Student: The target is RNA polymerase subunit sigma-24 from Eubacteriales.

Target sequence: MHTSVIDFDTCGQLIHASQDRLYRLAYCYVKNEHDALDIVGEATYKALVSLHTLQRADRFDAWMTSLVIHTALDWLRKNRRLVPTEHEVLDIIPAHEPDLTPEEQMDLYYLLDSLPTEERTYLILHYFEGRSFPEMAEILSMPEAKLKSRFYRILHRLRAHLKEESL

Starting minibinder: SRIKREIEQQRRLLNRFLPESNREAFNRFVDRLLERADDDDDDDDDEDIAFDLIIALLIREIELPPESRREWRREGGGKQEFLRRFA

Backbone model:
């Protein structure tokens, strides 16, 4: 007989305590409040159903983060035909952020949207979540050296693109 | 060092404007960035560290409410001011 390393009440409390972070993480993928909340809800359900698979309590954060990421990626895969094109998304971005130049807003979002979702995940974890490479490797279940190599390749492309635009 | 002072300046400014939930993630990123700045390893020179900060600042500019973003920039925050001081 195997028991979970944390119980359902503790799992629910940890998810609730991280609710804003998990929502922001999901929002990075879908850029839509309703869908981001749905992803967090679905990931929460998956966490409760799969709680017995968590083998160490101190890995809960990485484990839960991975669930949100994979739920978001699955959502994008299932809904890509129904999701507006990146041109349509850019056209409906609210004007509630008028202080950034149009070029600055379009440059960052355009670069992020132009990346494959896997590579976008590396940037989200590093910059939005403030994760170290060992933490990212644990969350994504991949070798750290491979992760670093891919991340720096993406970073070099971003650096070249931003320098070109400043001319 | 100069890069470390500029990183700390941007941290101090942005922490005054970021929501509490966003501060923890940003401060973890900055802590690691400062550790890289102290490392004499050649694979993390000052230009690479500055570029990482620039990306982080761009992202945070989008996350701030418009009023907070204007005040943050007015007080010396953001990519453009960092580039002016660091160069």
């Amino acid at each position: 007989m195997h028991t979970s390393v944390i119980d359902f009440d503790t799992c629910g409390q940890l998810i609730h305590a991280s609710q804003d972070r998990l929502y922001r993480l999901a929002y990075c993928y879908v850029k839509n409040e309703h869908d981001a909340l749905d992803i967090v809800g679905e990931a929460t359900y998956k966490a409760l159903v799969s709680l017995h698979t968590l083998q160490r309590a101190d890995r809960f954060d990485a484990w839960m983060t991975s669930l949100v990421i994979h739920t978001a990626l699955d959502w994008l895969r299932k809904n890509r035909r129904l999701v507006p094109t990146e041109h349509e998304v850019l056209d409906i971005i609210p004007a509630h952020e008028p202080d950034l130049t149009p070029e600055e807003q379009m440059d960052l979002y355009y670069l992020l949207d132009s990346l494959p979702t896997e590579e976008r995940t590396y940037l989200i974890l590093h910059y939005f979540e403030g994760r170290s490479f060992p933490e990212m490797a644990e969350i994504l279940s991949m070798p750290e050296a491979k992760l670093k190599s891919r991340f720096y390749r993406i970073l070099h492309r971003l650096r070249a693109h931003l320098k070109e635009e400043s001319l | 060092s100069r890069i470390k002072r500029e990183i700390e300046q941007q941290r101090r400014l942005l922490n005054r404007f970021l929501p509490e939930s966003n501060r923890e993630a940003f401060n973890r990123f900055v802590d690691r960035l400062l550790e890289r700045a102290d490392d004499d390893d050649d694979d993390d020179d000052d230009e690479d560290i500055a570029f990482d900060l620039i990306i982080a600042l761009l992202i945070r500019e989008i996350e701030l409410p418009p009023e907070s973003r204007r005040e943050w920039r007015r007080e010396g925050g953001g990519k453009q001011e960092f580039l002016r001081r660091f160069a």

Tutor: None of these binders has been made or tested, so every structure and binding effect here is a prediction.

Student: How does the binder fare with N22D+K79Y?

Tutor: It outperforms the starting design in silico and becomes the incumbent, the design that subsequent mutations are made on. In binder helix 2, N22 hydrogen-bonds to target R24. The negatively charged D22 forms a salt bridge there instead and also rests against target F128. In helix 5, K79 has no stable contact, while Y79 grazes target L162 and E165. Binder L58 also meets target L108. Either mutation could be responsible, since they arrive together.

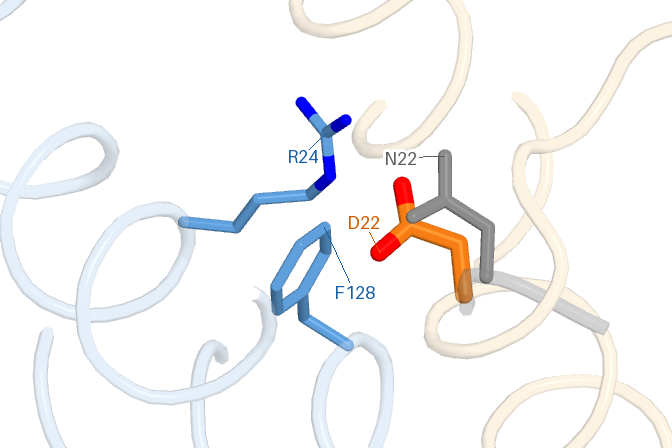
N22D beside target R24 and F128, with the old side chain gray, the new one orange and target residues blue. Here and below, any dashes link polar atoms that lie close in one sampled model; a bond that most other predictions lack is treated as absent in the text.

Student: What about F51D, in helix 3?

Tutor: This variant scores below the incumbent. The ring of F51 lies against target L155, L158, R159 and L162. Aspartate makes a salt bridge with R159 but leaves the leucines. Other contacts come and go, and binder D48 loses its own bridge to R159. In this background, the new charge pair seems not to repay the lost hydrophobic contact.

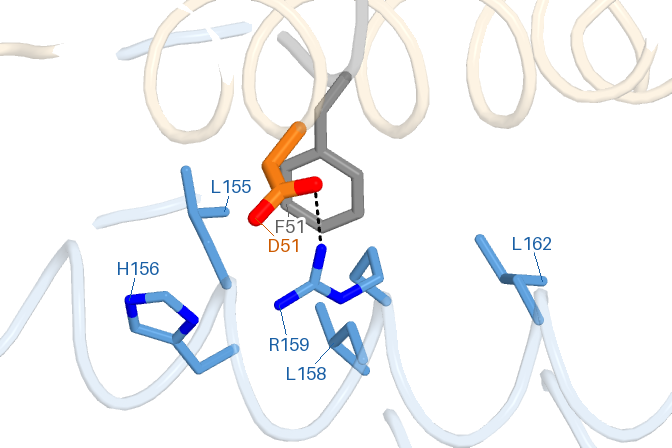
F51D with target L155, H156, L158, R159 and L162.

Student: And D48W, one turn earlier?

Tutor: It is predicted to bind worse. D48 pairs with target R159, whereas tryptophan spreads over target L155, H156 and R159, and binder E47 gains a salt bridge to target K163. The inference is that a charge partner for R159 is worth more at this position than a broad ring.

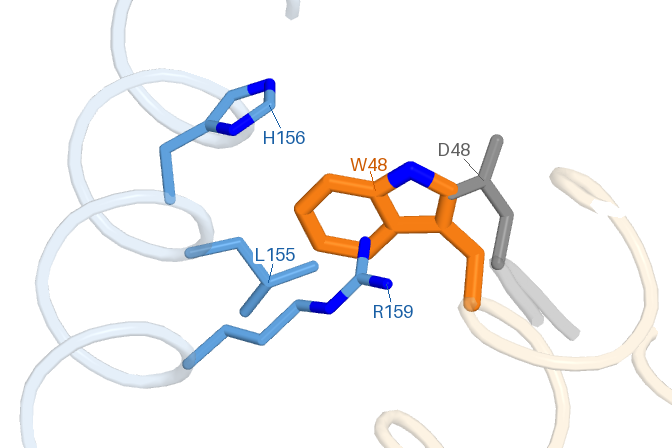
D48W near target L155, H156 and R159.

Student: What does D22E+R69Y do?

Tutor: It underperforms in silico. The longer E22 keeps the salt bridge to target R24 and the contact with F128. In helix 4, R69 has no steady partner, while Y69 reaches target D99 and L100. Binder R32 loses touch with target S132. These contacts don't clearly explain the decline or single out either mutation.

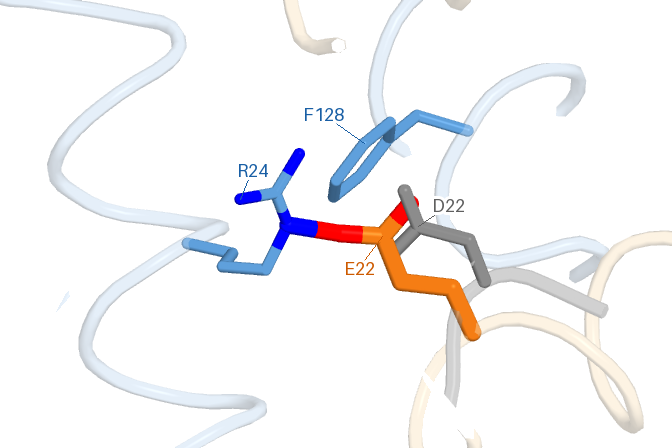
D22E with target R24 and F128.

Student: How about Q80R, in helix 5?

Tutor: It is predicted to bind better and takes over as the incumbent. Q80 makes no lasting contact, but R80 lies against target L100, and binder I54 now meets target L162. Arginine's length may help it reach the target, and its charge plausibly suits an acidic stretch that includes target E104 and D107.

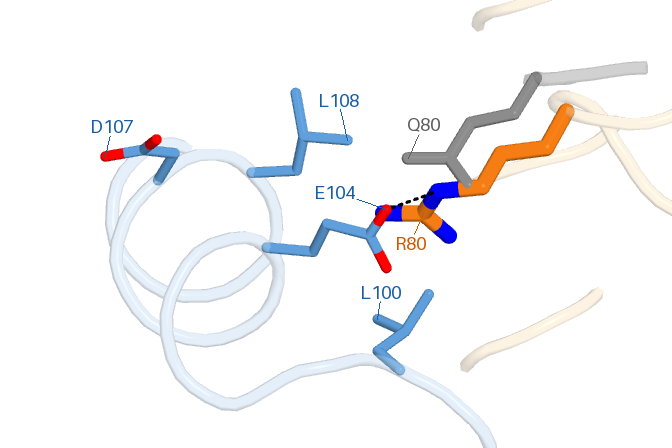
Q80R with target L100, E104, D107 and L108.

Student: What happens with A25G, in helix 2?

Tutor: That scores above the incumbent and is carried forward. The methyl group of A25 sits against target E129. Glycine only brushes target F128, E129 and G130, while binder I62 gains contact with target L112. Glycine usually costs helix stability, so perhaps removing the methyl lets the two surfaces settle together more comfortably.

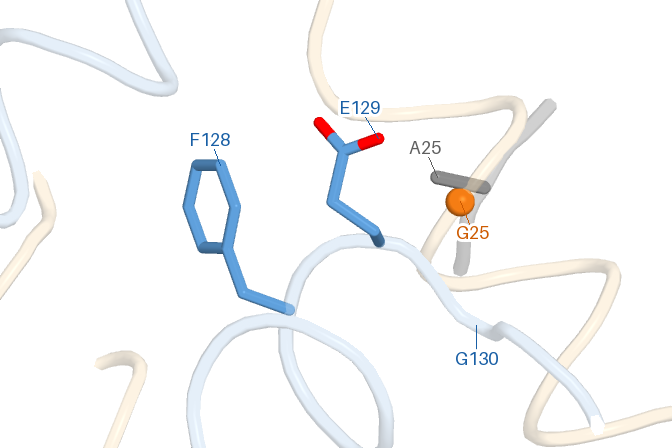
A25G beside target F128, E129 and G130.

Student: What does F51D do on this incumbent?

Tutor: It scores far below it. Again the aspartate exchanges the target's leucines for a salt bridge with R159. This time the binder also shifts on the target: binder S21 leaves target D20, binder D22 leaves target F128, and binder R60 loses its hydrogen bond to the F128 backbone. That wider disturbance may contribute to the size of the drop.

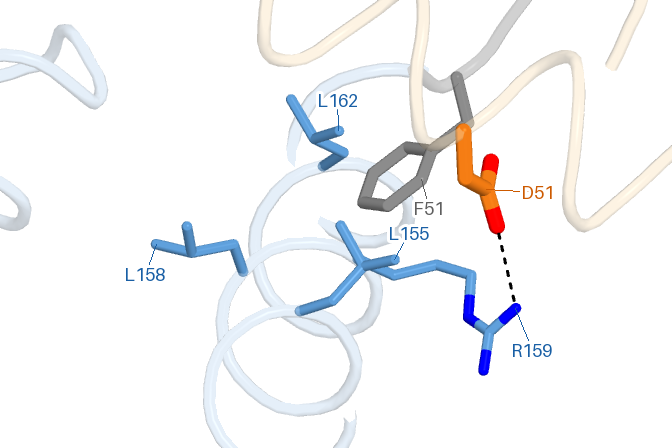
F51D with target L155, L158, R159 and L162.

Student: And F51V?

Tutor: It is predicted to bind far worse. Valine still touches target R159 but, unlike phenylalanine, misses L155, L158 and L162. Being hydrophobic is apparently not enough here. Valine is short, and it offers no charge pair in return.

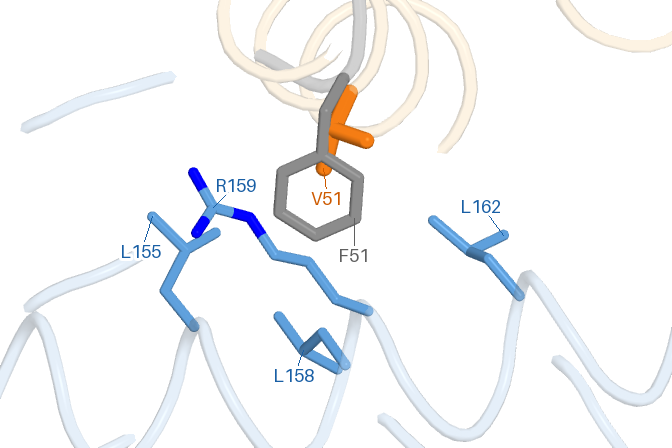
F51V with target L155, L158, R159 and L162.

Student: How does R73L, in helix 4, compare?

Tutor: It underperforms the incumbent in silico. R73 has no persistent contact in the incumbent, and leucine merely skims target D99 and L100. R73 does pair with target E104 in the starting design, so a positive charge near this acidic region may help even without a fixed partner.

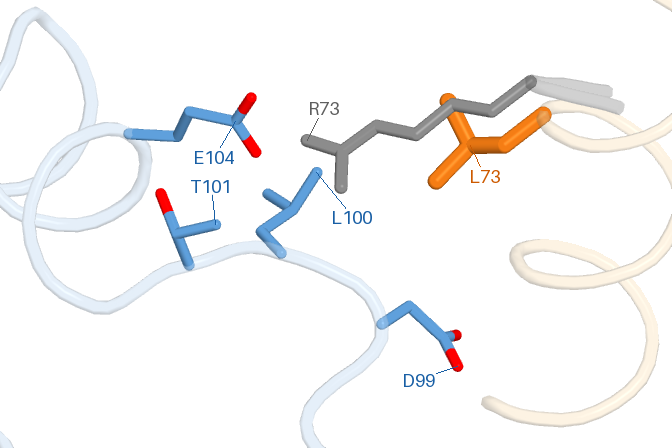
R73L near target D99, L100, T101 and E104.

Student: What about R73I?

Tutor: This also scores below the incumbent, so R73 stays. Neither arginine nor isoleucine holds a stable contact here. Elsewhere, binder I62 loses target L112, and binder E63 loses its backbone hydrogen bond to target R24 and its contact with C28. Both substitutions remove the positive charge, which is a possible shared cause.

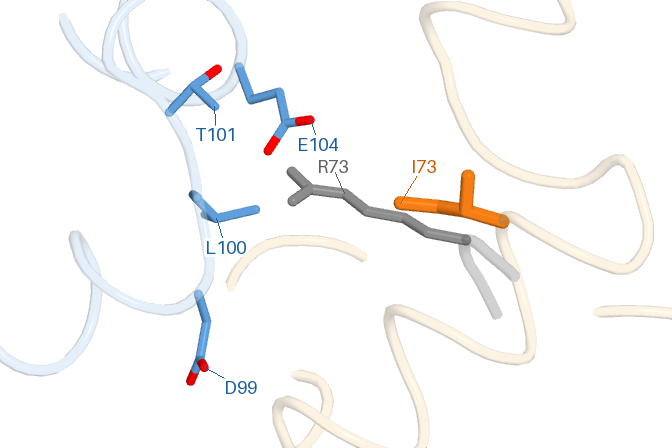
R73I near target D99, L100, T101 and E104.

Student: What comes of A56V, in helix 3?

Tutor: It underperforms by a large margin in silico. Both alanine and valine touch target Y127, but with valine, contacts along the helix give way: binder I55 with target L158, binder I62 with target L112, and binder E63's backbone hydrogen bond with target R24. There is probably too little room for a branched side chain, and valine also favors helices less than alanine does.

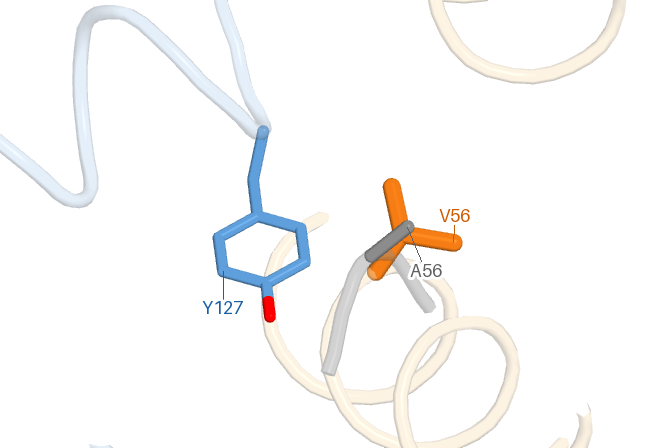
A56V beside target Y127.

Student: And R60H, a turn further along?

Tutor: It outperforms the incumbent in silico and replaces it. R60 leans on target F128 and hydrogen-bonds to that residue's backbone. H60 stays against F128 but bonds to the backbone of target Y127. A compact polar ring may fit well beside these aromatic residues while still supplying a hydrogen bond.

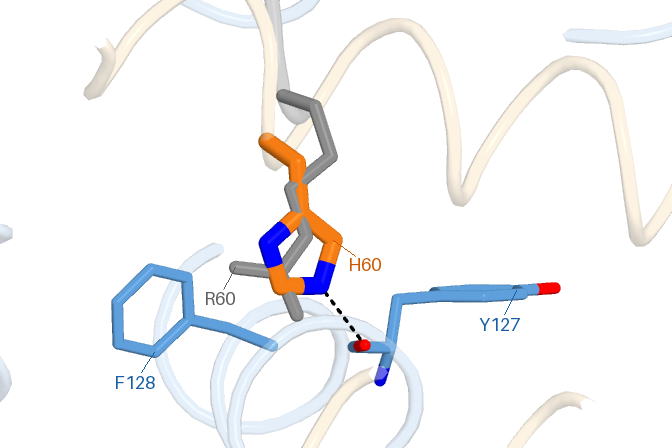
R60H with target Y127 and F128.

Student: How does F29M, in helix 2, do?

Tutor: It scores about level with the incumbent, and F29 is retained. Phenylalanine contacts target Y127, while methionine covers both H126 and Y127. Binder R69 loses a salt bridge with target E97. A flexible hydrophobic side chain seems able to stand in for the ring.

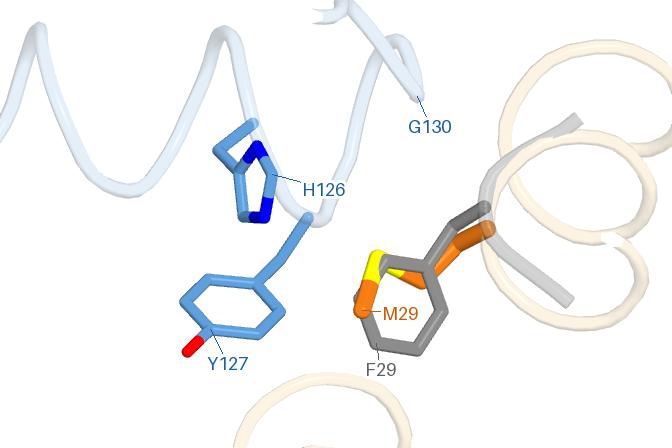
F29M with target H126, Y127 and G130.

Student: What about H60W+E63Q, both in helix 3?

Tutor: The pair is predicted to bind worse. W60 remains against target F128 but lacks histidine's hydrogen bond to the Y127 backbone. Q63 keeps the backbone hydrogen bond to target R24 and the contact with F128, but gives up glutamate's salt bridge to target K31 and its contact with C28. Binder I59 also trades target F128 for L123. Either lost polar interaction could matter, and this variant cannot separate them.

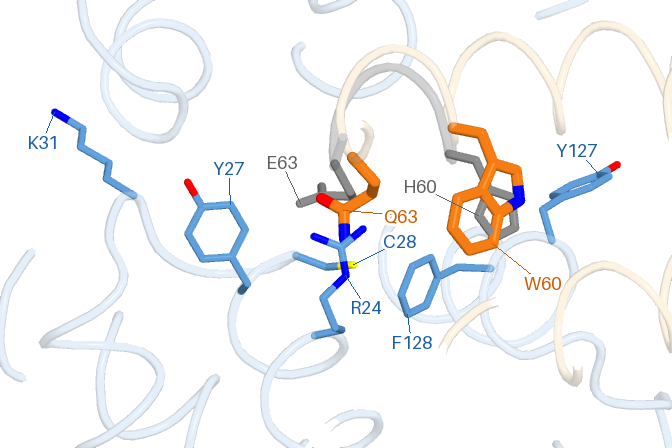
H60W+E63Q with target R24, Y27, C28, K31, Y127 and F128.

Student: What is the effect of L58A, in the same helix?

Tutor: Predicted binding is about unchanged, and the incumbent stands. L58 nestles against target L108, Y109 and L112, and alanine still touches L108 and Y109. Binder Y79 gains a hydrogen bond to the target L108 backbone, while binder R69 loses its bridge to target E97. Leucine's extra reach appears dispensable.

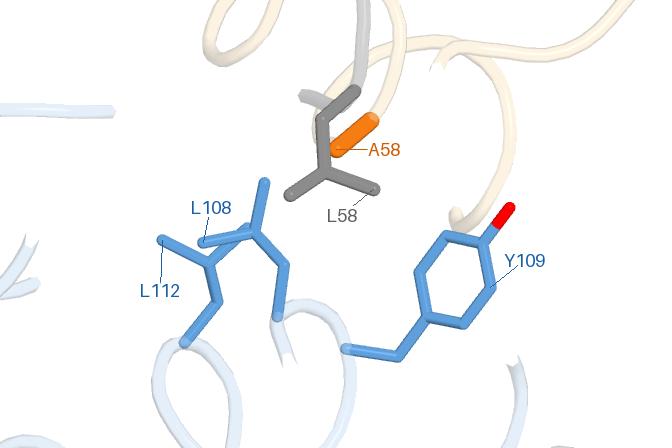
L58A with target L108, Y109 and L112.

Student: And F51D, with H60 now in place?

Tutor: It scores roughly the same as the incumbent and is not adopted. The local exchange is as before: D51 leaves target L155, L158 and L162 and forms a salt bridge with R159. Those contacts don't explain why it is now tolerated. The incumbent differs only by R60H from the one where F51D fares far worse, so H60 may make the interface less dependent on the ring.

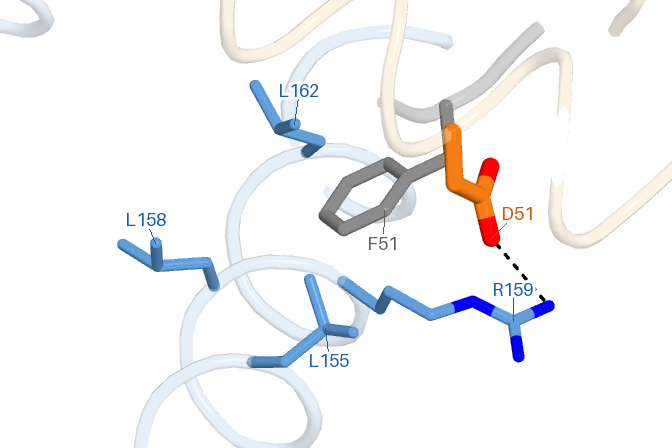
F51D with target L155, L158, R159 and L162.

Student: Which design is best overall?

Tutor: The one carrying N22D+A25G+R60H+K79Y+Q80R. It is predicted to bind far better than the start, and its interface is modelled with confidence.

Final sequence: SRIKREIEQQRRLLNRFLPESDREGFNRFVDRLLERADDDDDDDDDEDIAFDLIIALLIHEIELPPESRREWRREGGGYREFLRRFA

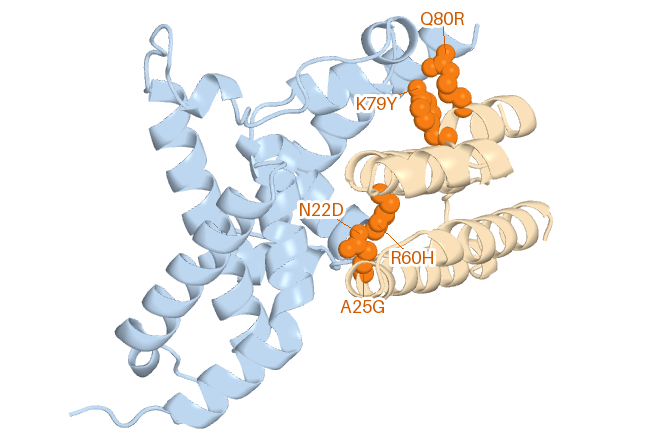
The whole final complex, with the target pale blue, the binder pale orange and side chains that differ from the start as orange spheres.

Student: What does this target want from a binder?

Tutor: The predictions favor a close hydrophobic fit around target Y127 and F128, supplied by binder F29, I55, A56 and I59, with hydrogen bonds from binder D52 and H60. They prefer small residues at binder positions 25 and 56, and histidine over arginine at 60. Methionine at 29 and alanine at 58 are tolerated. Phenylalanine at 51 is the dependable choice for the target's L155, L158 and L162 patch, with aspartate matching it only once H60 is present.

Around that core, they favor complementary charges. Binder D22 faces target R24, binder E47 and D48 face target R159, and binder E63 faces target K31. On the target's acidic side, binder R69 pairs with E97, binder R73 with E104, and binder R80 with D107 and E165, which also takes a hydrogen bond from binder Y79.

The predictions argue against valine at binder position 51 or 56, tryptophan at 48, and leucine or isoleucine at 73. D22E+R69Y and H60W+E63Q are disfavored as pairs, with no verdict on their individual mutations.